User: The target is an SRPBCC family protein from Dermacoccus.

Target sequence: MKRIDVHADGPASVDAAWQAYVHVDRWRDWSPHMPPVEADAVVISPGAEGRWRLGPVTVGRFVITDVDAAARTWNWRVSVLGLTTTGEHRVEVRRSGCRCHMAMDLPPLVGHAYRPVAWWALHRLARSS

Starting binder sequence: MTLEEEAAALARRMIEESGRARGDSPEAIRELLERMRRDVERAVANGELVDSLDDVDLYIADLATEPD

All structures here are computed, so every effect on binding is a prediction rather than a measurement.

The binder's loop residue Leu53 rests against target His112. Suppose Leu53Tyr were present. Would the binder become poorer?

Expert: Yes, much poorer in the prediction. Tyrosine only grazes target His112 and Arg115, and binder Ser18 loses some packing. The rigid, polar ring probably fits less well than leucine.

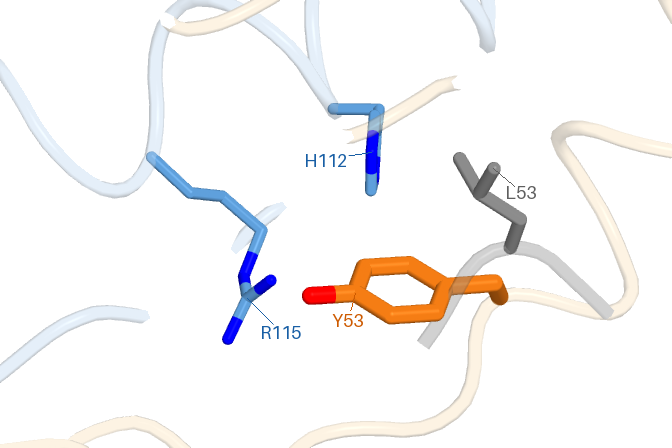
Leu53Tyr beside target His112 and Arg115, with the old side chain gray, the new one orange and target residues blue. Here and below, any dashes link polar atoms that lie close in one sampled model; some don't hold up in repeat predictions, and the text doesn't count them.

User: Binder Asp55, in the third helix, forms a salt bridge with target Lys2. Is the Asp55Glu variant going to bind worse?

Expert: No, about equally, by prediction. Glutamate loses the bridge and merely brushes target Arg115, suggesting that the bridge matters little. Asp55 stays.

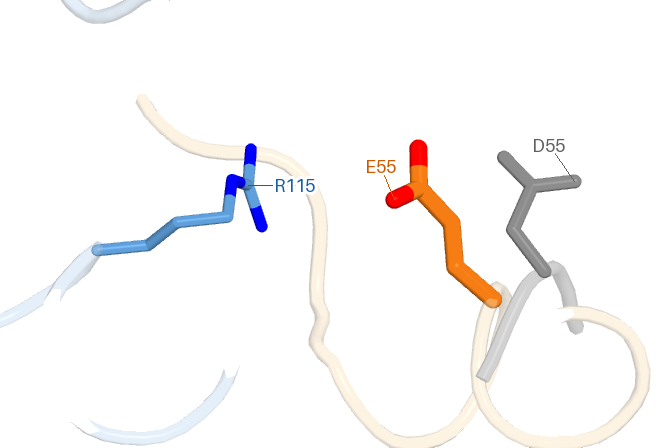
Asp55Glu near target Arg115, with the old binder overlaid on the new pose.

User: Binder Glu17, in the first helix, hardly reaches target Leu54. Is binding gained or reduced with Glu17Asp?

Expert: Gained, the prediction says. Aspartate settles against target Leu54, and binder Met14 picks up target His33, though a few other contacts go. The shorter side chain may seat this helix better. This becomes the best design so far.

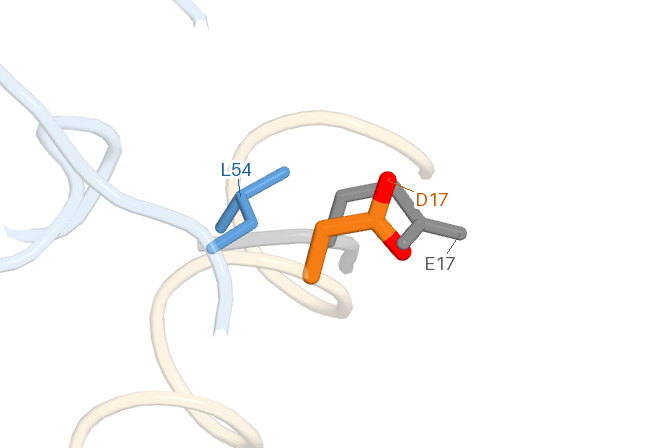
Glu17Asp beside target Leu54.

User: In that design, loop residue Val50 has no lasting target contact. Would Val50Pro make a poorer binder?

Expert: Yes, a far poorer one is predicted. Proline meets target Trp119, but binder Asp39 loses that residue and Asp17 leaves target Leu54. Proline restricts the backbone and lacks an amide hydrogen, which may distort the loop.

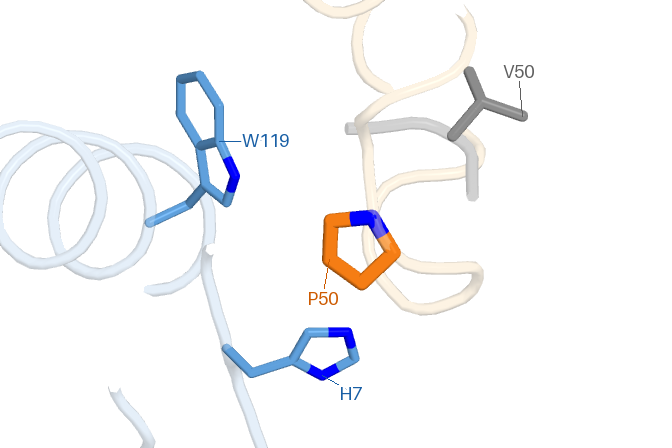
Val50Pro near target His7 and Trp119, with the old binder overlaid on the new pose.

User: Binder Ala7 in the first helix touches target Ala113, and Val40 in the second touches target Pro116 and Trp119. Will a variant with Ala7Phe and Val40Ile bind worse?

Expert: Yes, worse, as modelled. Isoleucine keeps valine's partners and phenylalanine adds target Leu109 and His112, but binder Leu10 and Met14 lose target Ala113 and Tyr114, respectively. The ring may prop the helix away, though neither replacement can be blamed alone.

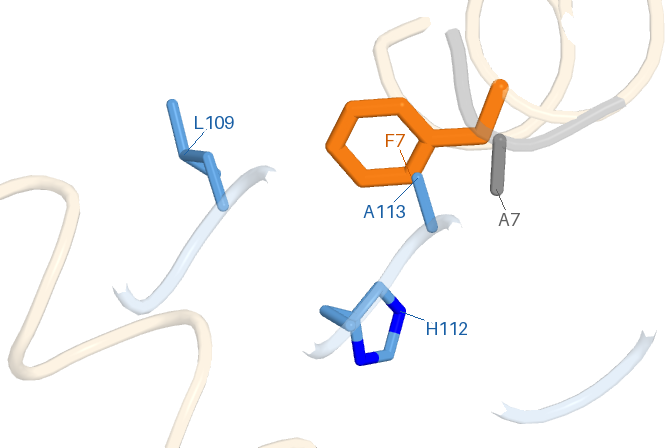
Ala7Phe beside target Leu109, His112 and Ala113.

User: Binder Arg22, in the first helix, lies against target Pro32 and Pro36 and hydrogen-bonds to the Pro32 backbone. Is binding gained or reduced with Arg22Lys?

Expert: Greatly reduced, in the prediction. Lysine gives up those contacts and sits by target Arg28, another positive charge. Arginine's reach and broad hydrogen-bonding tip seem to matter more than charge alone.

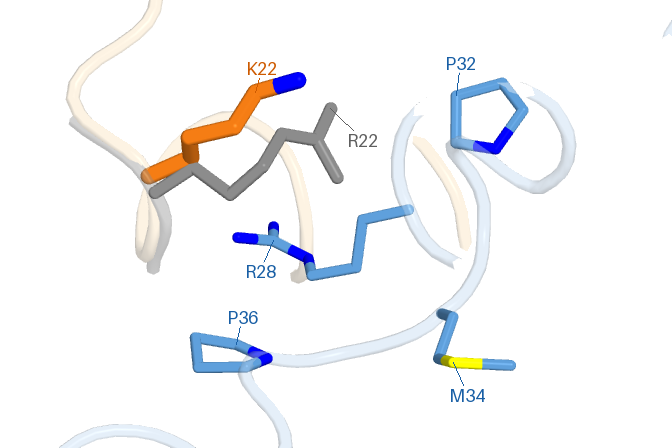
Arg22Lys with target Arg28, Pro32, Met34 and Pro36.

User: Binder Asp39, in the second helix, nestles against target Trp119 and Trp120 and hydrogen-bonds to the latter. Suppose Asp39Gln were present. Would the binder be poorer?

Expert: Yes, much poorer, by prediction. Glutamine holds no stable contact, the pose shifts, and binder Arg35 leaves target Trp120. A longer, neutral side chain apparently cannot anchor the helix here.

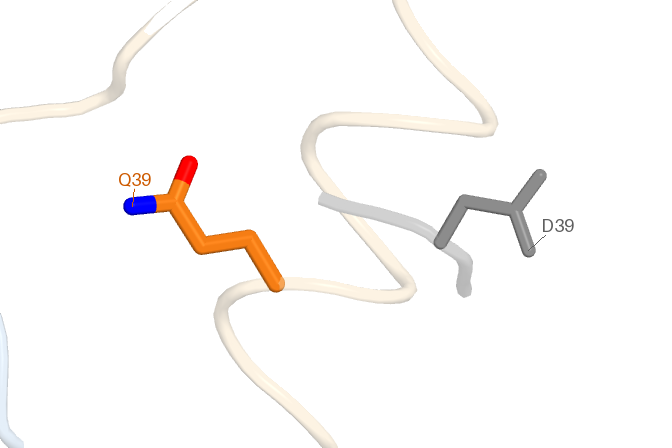
Asp39Gln, with the old binder overlaid on the new pose and no target residue near enough to draw.

User: Is the Asp39Glu variant, which keeps the charge beside those tryptophans, going to bind worse?

Expert: Yes, far worse, as computed. Glutamate retains the packing and hydrogen bond with target Trp120 but loses Trp119. Even one extra carbon seems to spoil the fit.

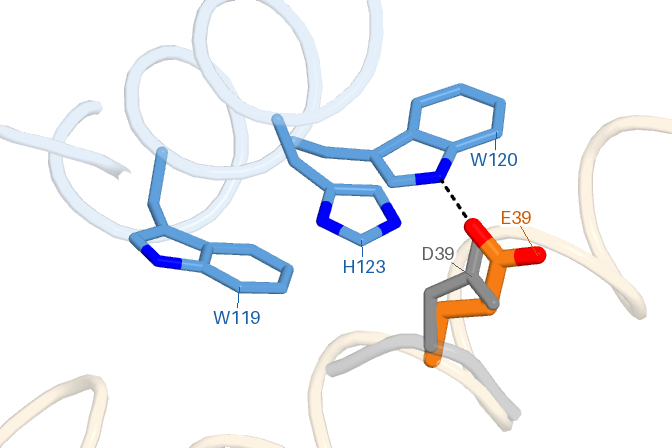
Asp39Glu beside target Trp119, Trp120 and His123.

User: In the binder's first helix, Ser18 touches target His33 and hydrogen-bonds to its backbone, while Ala21 touches target Pro36 and Leu54. Is binding gained or reduced with Ser18Asp plus Ala21Tyr?

Expert: Predicted binding is sharply reduced, and no reliable pose emerges. Losing serine's hydroxyl or crowding alanine's space could each be responsible.

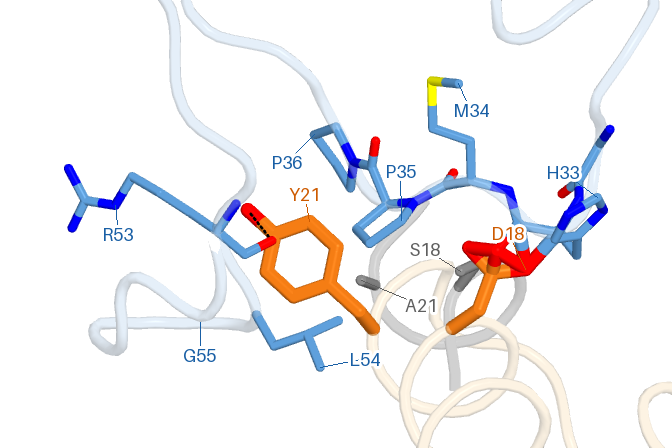
Ser18Asp and Ala21Tyr with target Pro32 through Pro36 and Arg53 through Gly55.

User: Binder Arg35, in the second helix, lies along target Trp120. Would Arg35Trp make a poorer binder?

Expert: Yes, the prediction is much poorer, with no dependable pose to read contacts from. A flexible arginine may lie across the target's ring where a bulky tryptophan cannot.

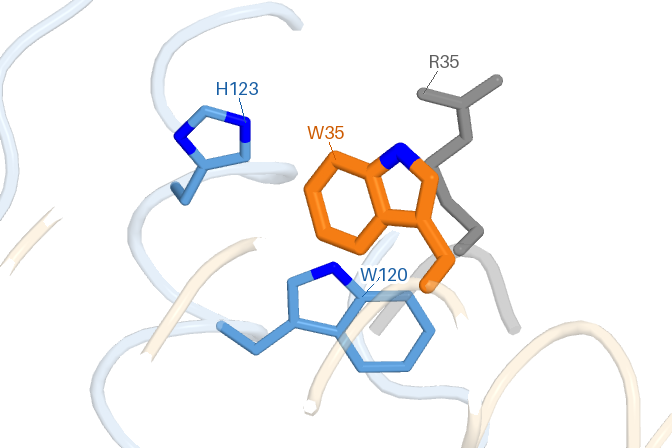
Arg35Trp near target Trp120 and His123, with the variant overlaid on the earlier design's pose.

User: Binder Leu3, early in the first helix, touches target Leu109, and Val40 touches target Pro116 and Trp119. Will Leu3Ala with Val40Leu bind worse?

Expert: No, about equally in the prediction. Alanine only skims target Leu109, and leucine keeps just Trp119. The first helix gains contacts near its start and loses others farther along, perhaps an even trade. Neither replacement is kept.

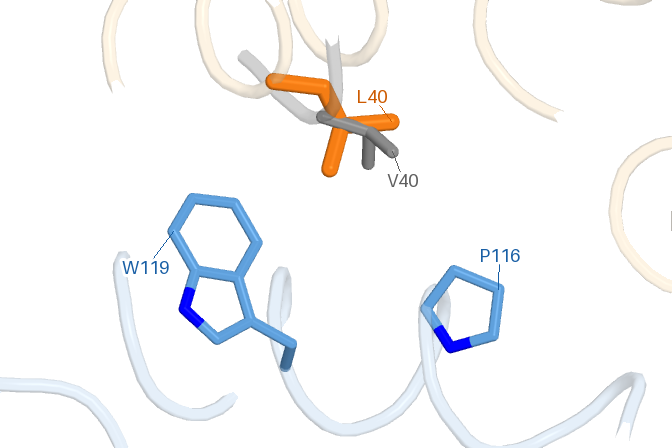
Val40Leu beside target Pro116 and Trp119.

User: Back at binder Asp39, against the two target tryptophans, is binding gained or reduced with Asp39Ser?

Expert: Heavily reduced, by prediction. Serine scarcely reaches either ring and loses the hydrogen bond. With glutamine and glutamate also faring badly, the site seems to need aspartate's length and carboxylate together.

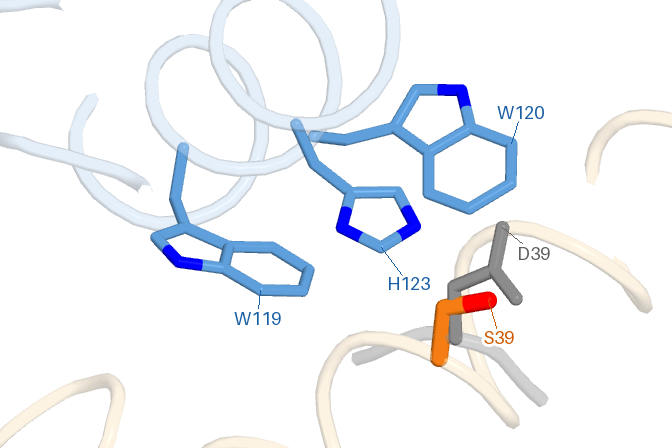
Asp39Ser near target Trp119, Trp120 and His123.

User: Binder loop residue Leu49 covers target Pro116 and Trp119. Suppose Leu49Val accompanied Asp39Ser. Would the binder be poorer than the best design so far?

Expert: Yes, far poorer as modelled, and the pose is uncertain. Asp39Ser alone already causes a large drop, so this says little about valine except that it offers no rescue.

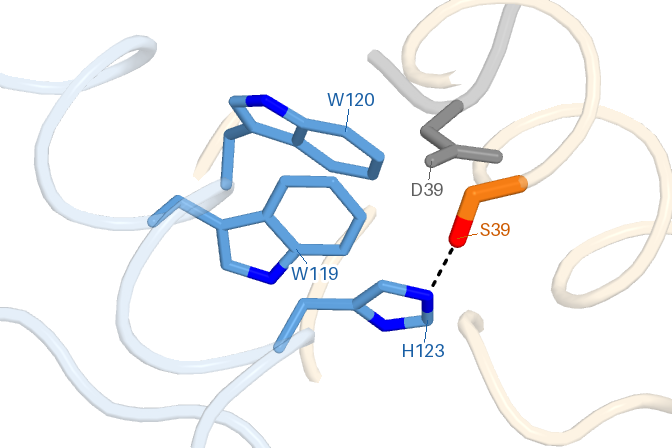
Asp39Ser in the double variant, near target Trp119, Trp120 and His123.

User: In the best design so far, binder Leu53 has no persistent target contact. Is the Leu53Phe variant going to bind worse?

Expert: Yes, worse, the prediction says. Phenylalanine reaches target His112, but binder Asp39 loses target Trp119 and Met14 loses target His33. As with tyrosine, a ring here may disturb the fit elsewhere.

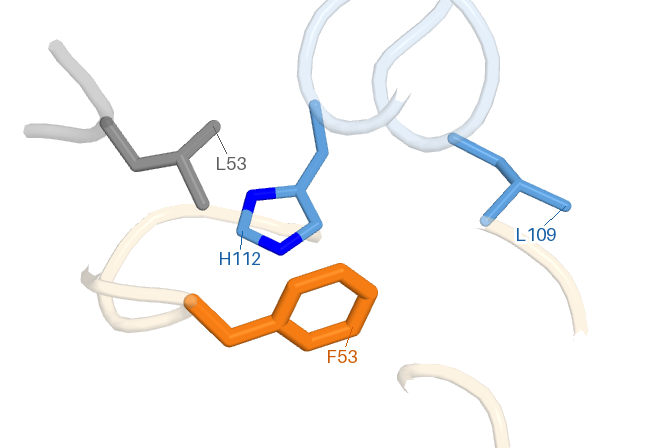
Leu53Phe near target Leu109 and His112, with the old binder overlaid on the new pose.

User: Binder Leu32, in the second helix, touches target Pro32 and Trp120. Is binding gained or reduced with Leu32Tyr plus Leu53Met at that loop position?

Expert: Reduced, as computed. Tyrosine keeps both partners and methionine reaches target His112, while binder Asp17 loses target Leu54. These contacts don't clearly explain the drop or assign it to either replacement.

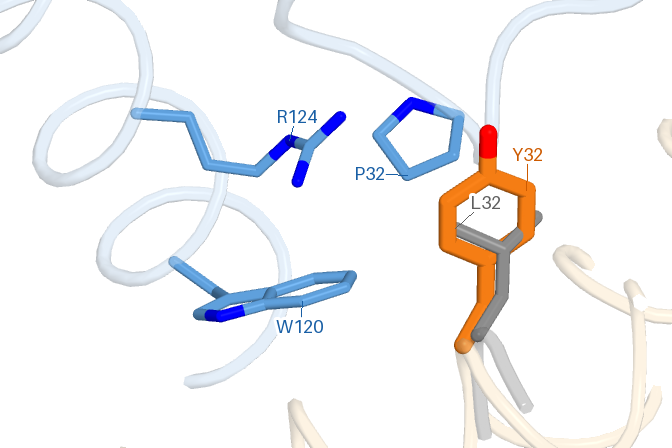
Leu32Tyr beside target Pro32, Trp120 and Arg124.

User: Binder loop residue Glu48 only brushes target Trp119. Would Glu48Arg make a poorer binder?

Expert: Yes, a much poorer one is expected. Arginine just grazes target Asp9 and Trp119, which explains little. The charge reversal may be unwelcome near the target's arginine-rich last helix.

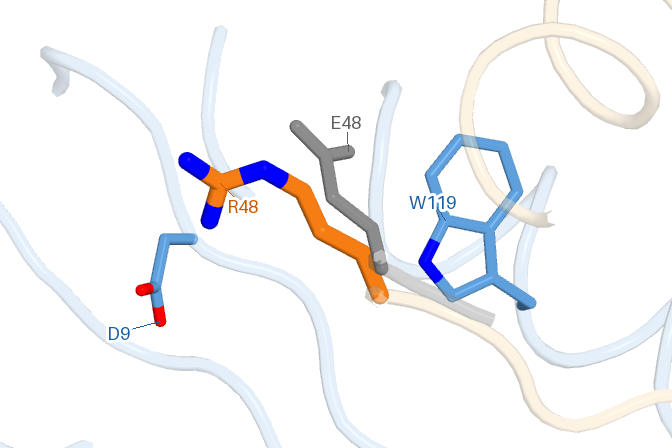
Glu48Arg near target Asp9 and Trp119.

User: Binder Tyr59, in the third helix, lightly touches target Pro108, much as Glu48 does Trp119. Will Glu48Ala with Tyr59Met bind worse?

Expert: Yes, far worse in the prediction. Alanine still skims target Trp119, and methionine has no regular partner. Losing the negative charge would fit the Glu48Arg result, but Tyr59Met could also contribute.

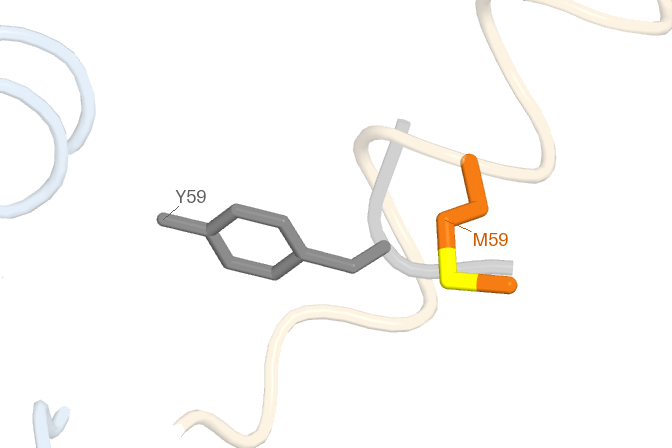
Tyr59Met, with the old binder overlaid on the new pose and no target residue near enough to draw.

User: Binder Met14, in the first helix, fits against target His33 and Tyr114. Is binding gained or reduced with Met14Phe?

Expert: Greatly reduced, by prediction. Phenylalanine loses target Tyr114 and hardly meets His33, while binder Leu10, Asp17 and Ala21 each lose a contact. Methionine probably bends into a space that a rigid ring cannot.

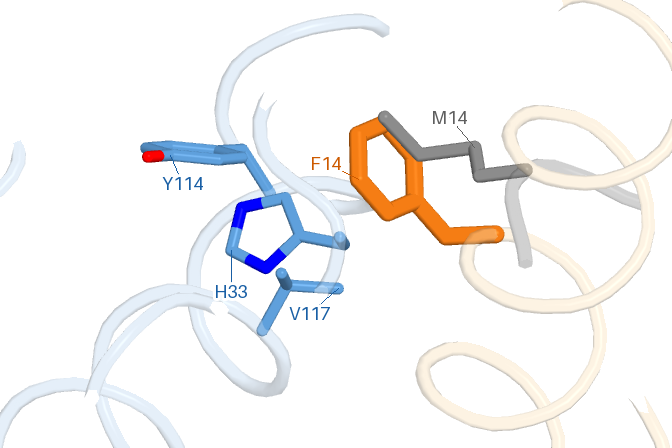
Met14Phe near target His33, Tyr114 and Val117.

User: Binder loop residue Ser52 hydrogen-bonds to target Arg115, while Ala64 in the third helix has no settled contact. Suppose Ser52Gly and Ala64Leu were present. Would the binder be poorer?

Expert: No, a better one is predicted, and both are kept. Glycine bonds to target Arg115 through its backbone, and leucine lightly touches target Pro116 and Val117. Binder Leu3 and Ala7 gain target His112, and Leu10 gains target Val110, though some contacts go, including Asp17's with target Leu54. Glycine may relax the loop, or leucine may firm up the helix packing; their effects can't be separated.

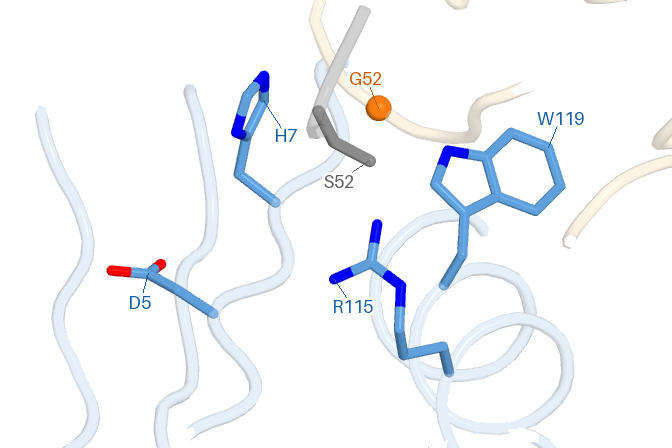
Ser52Gly with target Asp5, His7, Arg115 and Trp119.

User: Which design is best overall?

Expert: The one carrying Glu17Asp, Ser52Gly and Ala64Leu. It is predicted to bind far better than the start, with a confidently modelled interface.

Final sequence: MTLEEEAAALARRMIEDSGRARGDSPEAIRELLERMRRDVERAVANGELVDGLDDVDLYIADLLTEPD

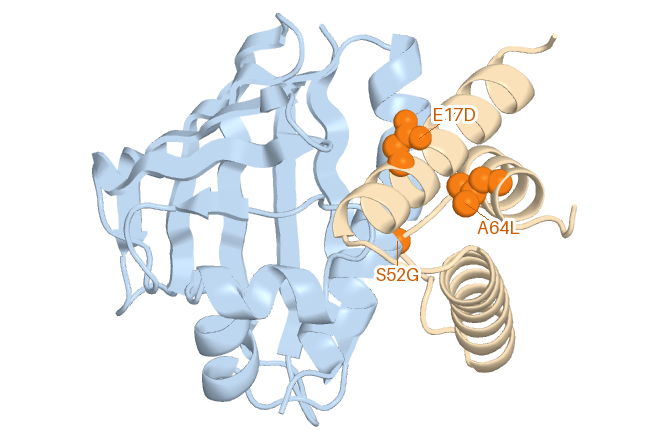
The whole final complex, with the target pale blue, the binder pale orange and side chains that differ from the start as orange spheres.

User: What does this target want from a binder?

Expert: The predictions favor a close fit to the target's helix around Val110 to Trp120 and its loop from Pro32 to Pro36. The binder's first helix supplies small or flexible nonpolar residues: Ala7, Leu10 and Ala11 around target Ala113, and Met14 against target Tyr114. Binder Ser18 and Arg22 hydrogen-bond to the target loop's backbone, with little Ala21 alongside.

Target Trp120 is met by binder Leu32, Arg35, Met36 and especially Asp39, where no alternative tried holds up. Target Trp119 takes aliphatic side chains from binder Val40, Ala43, Leu49 and Leu53. Acidic residues appear to suit the nearby arginines: in the final model, binder Glu48 pairs with target Arg127 and Asp57 with target Arg115. Aspartate at binder position 17 is favored, as are Gly52 and Leu64 together.

The predictions argue against aromatic rings at binder positions 14, 35 and 53, lysine at 22, proline at 50 and a positive charge at 48. Rings at 7, 21 and 32 are also suspect, though they appear only in paired replacements. A larger side chain that adds a local contact often costs others elsewhere.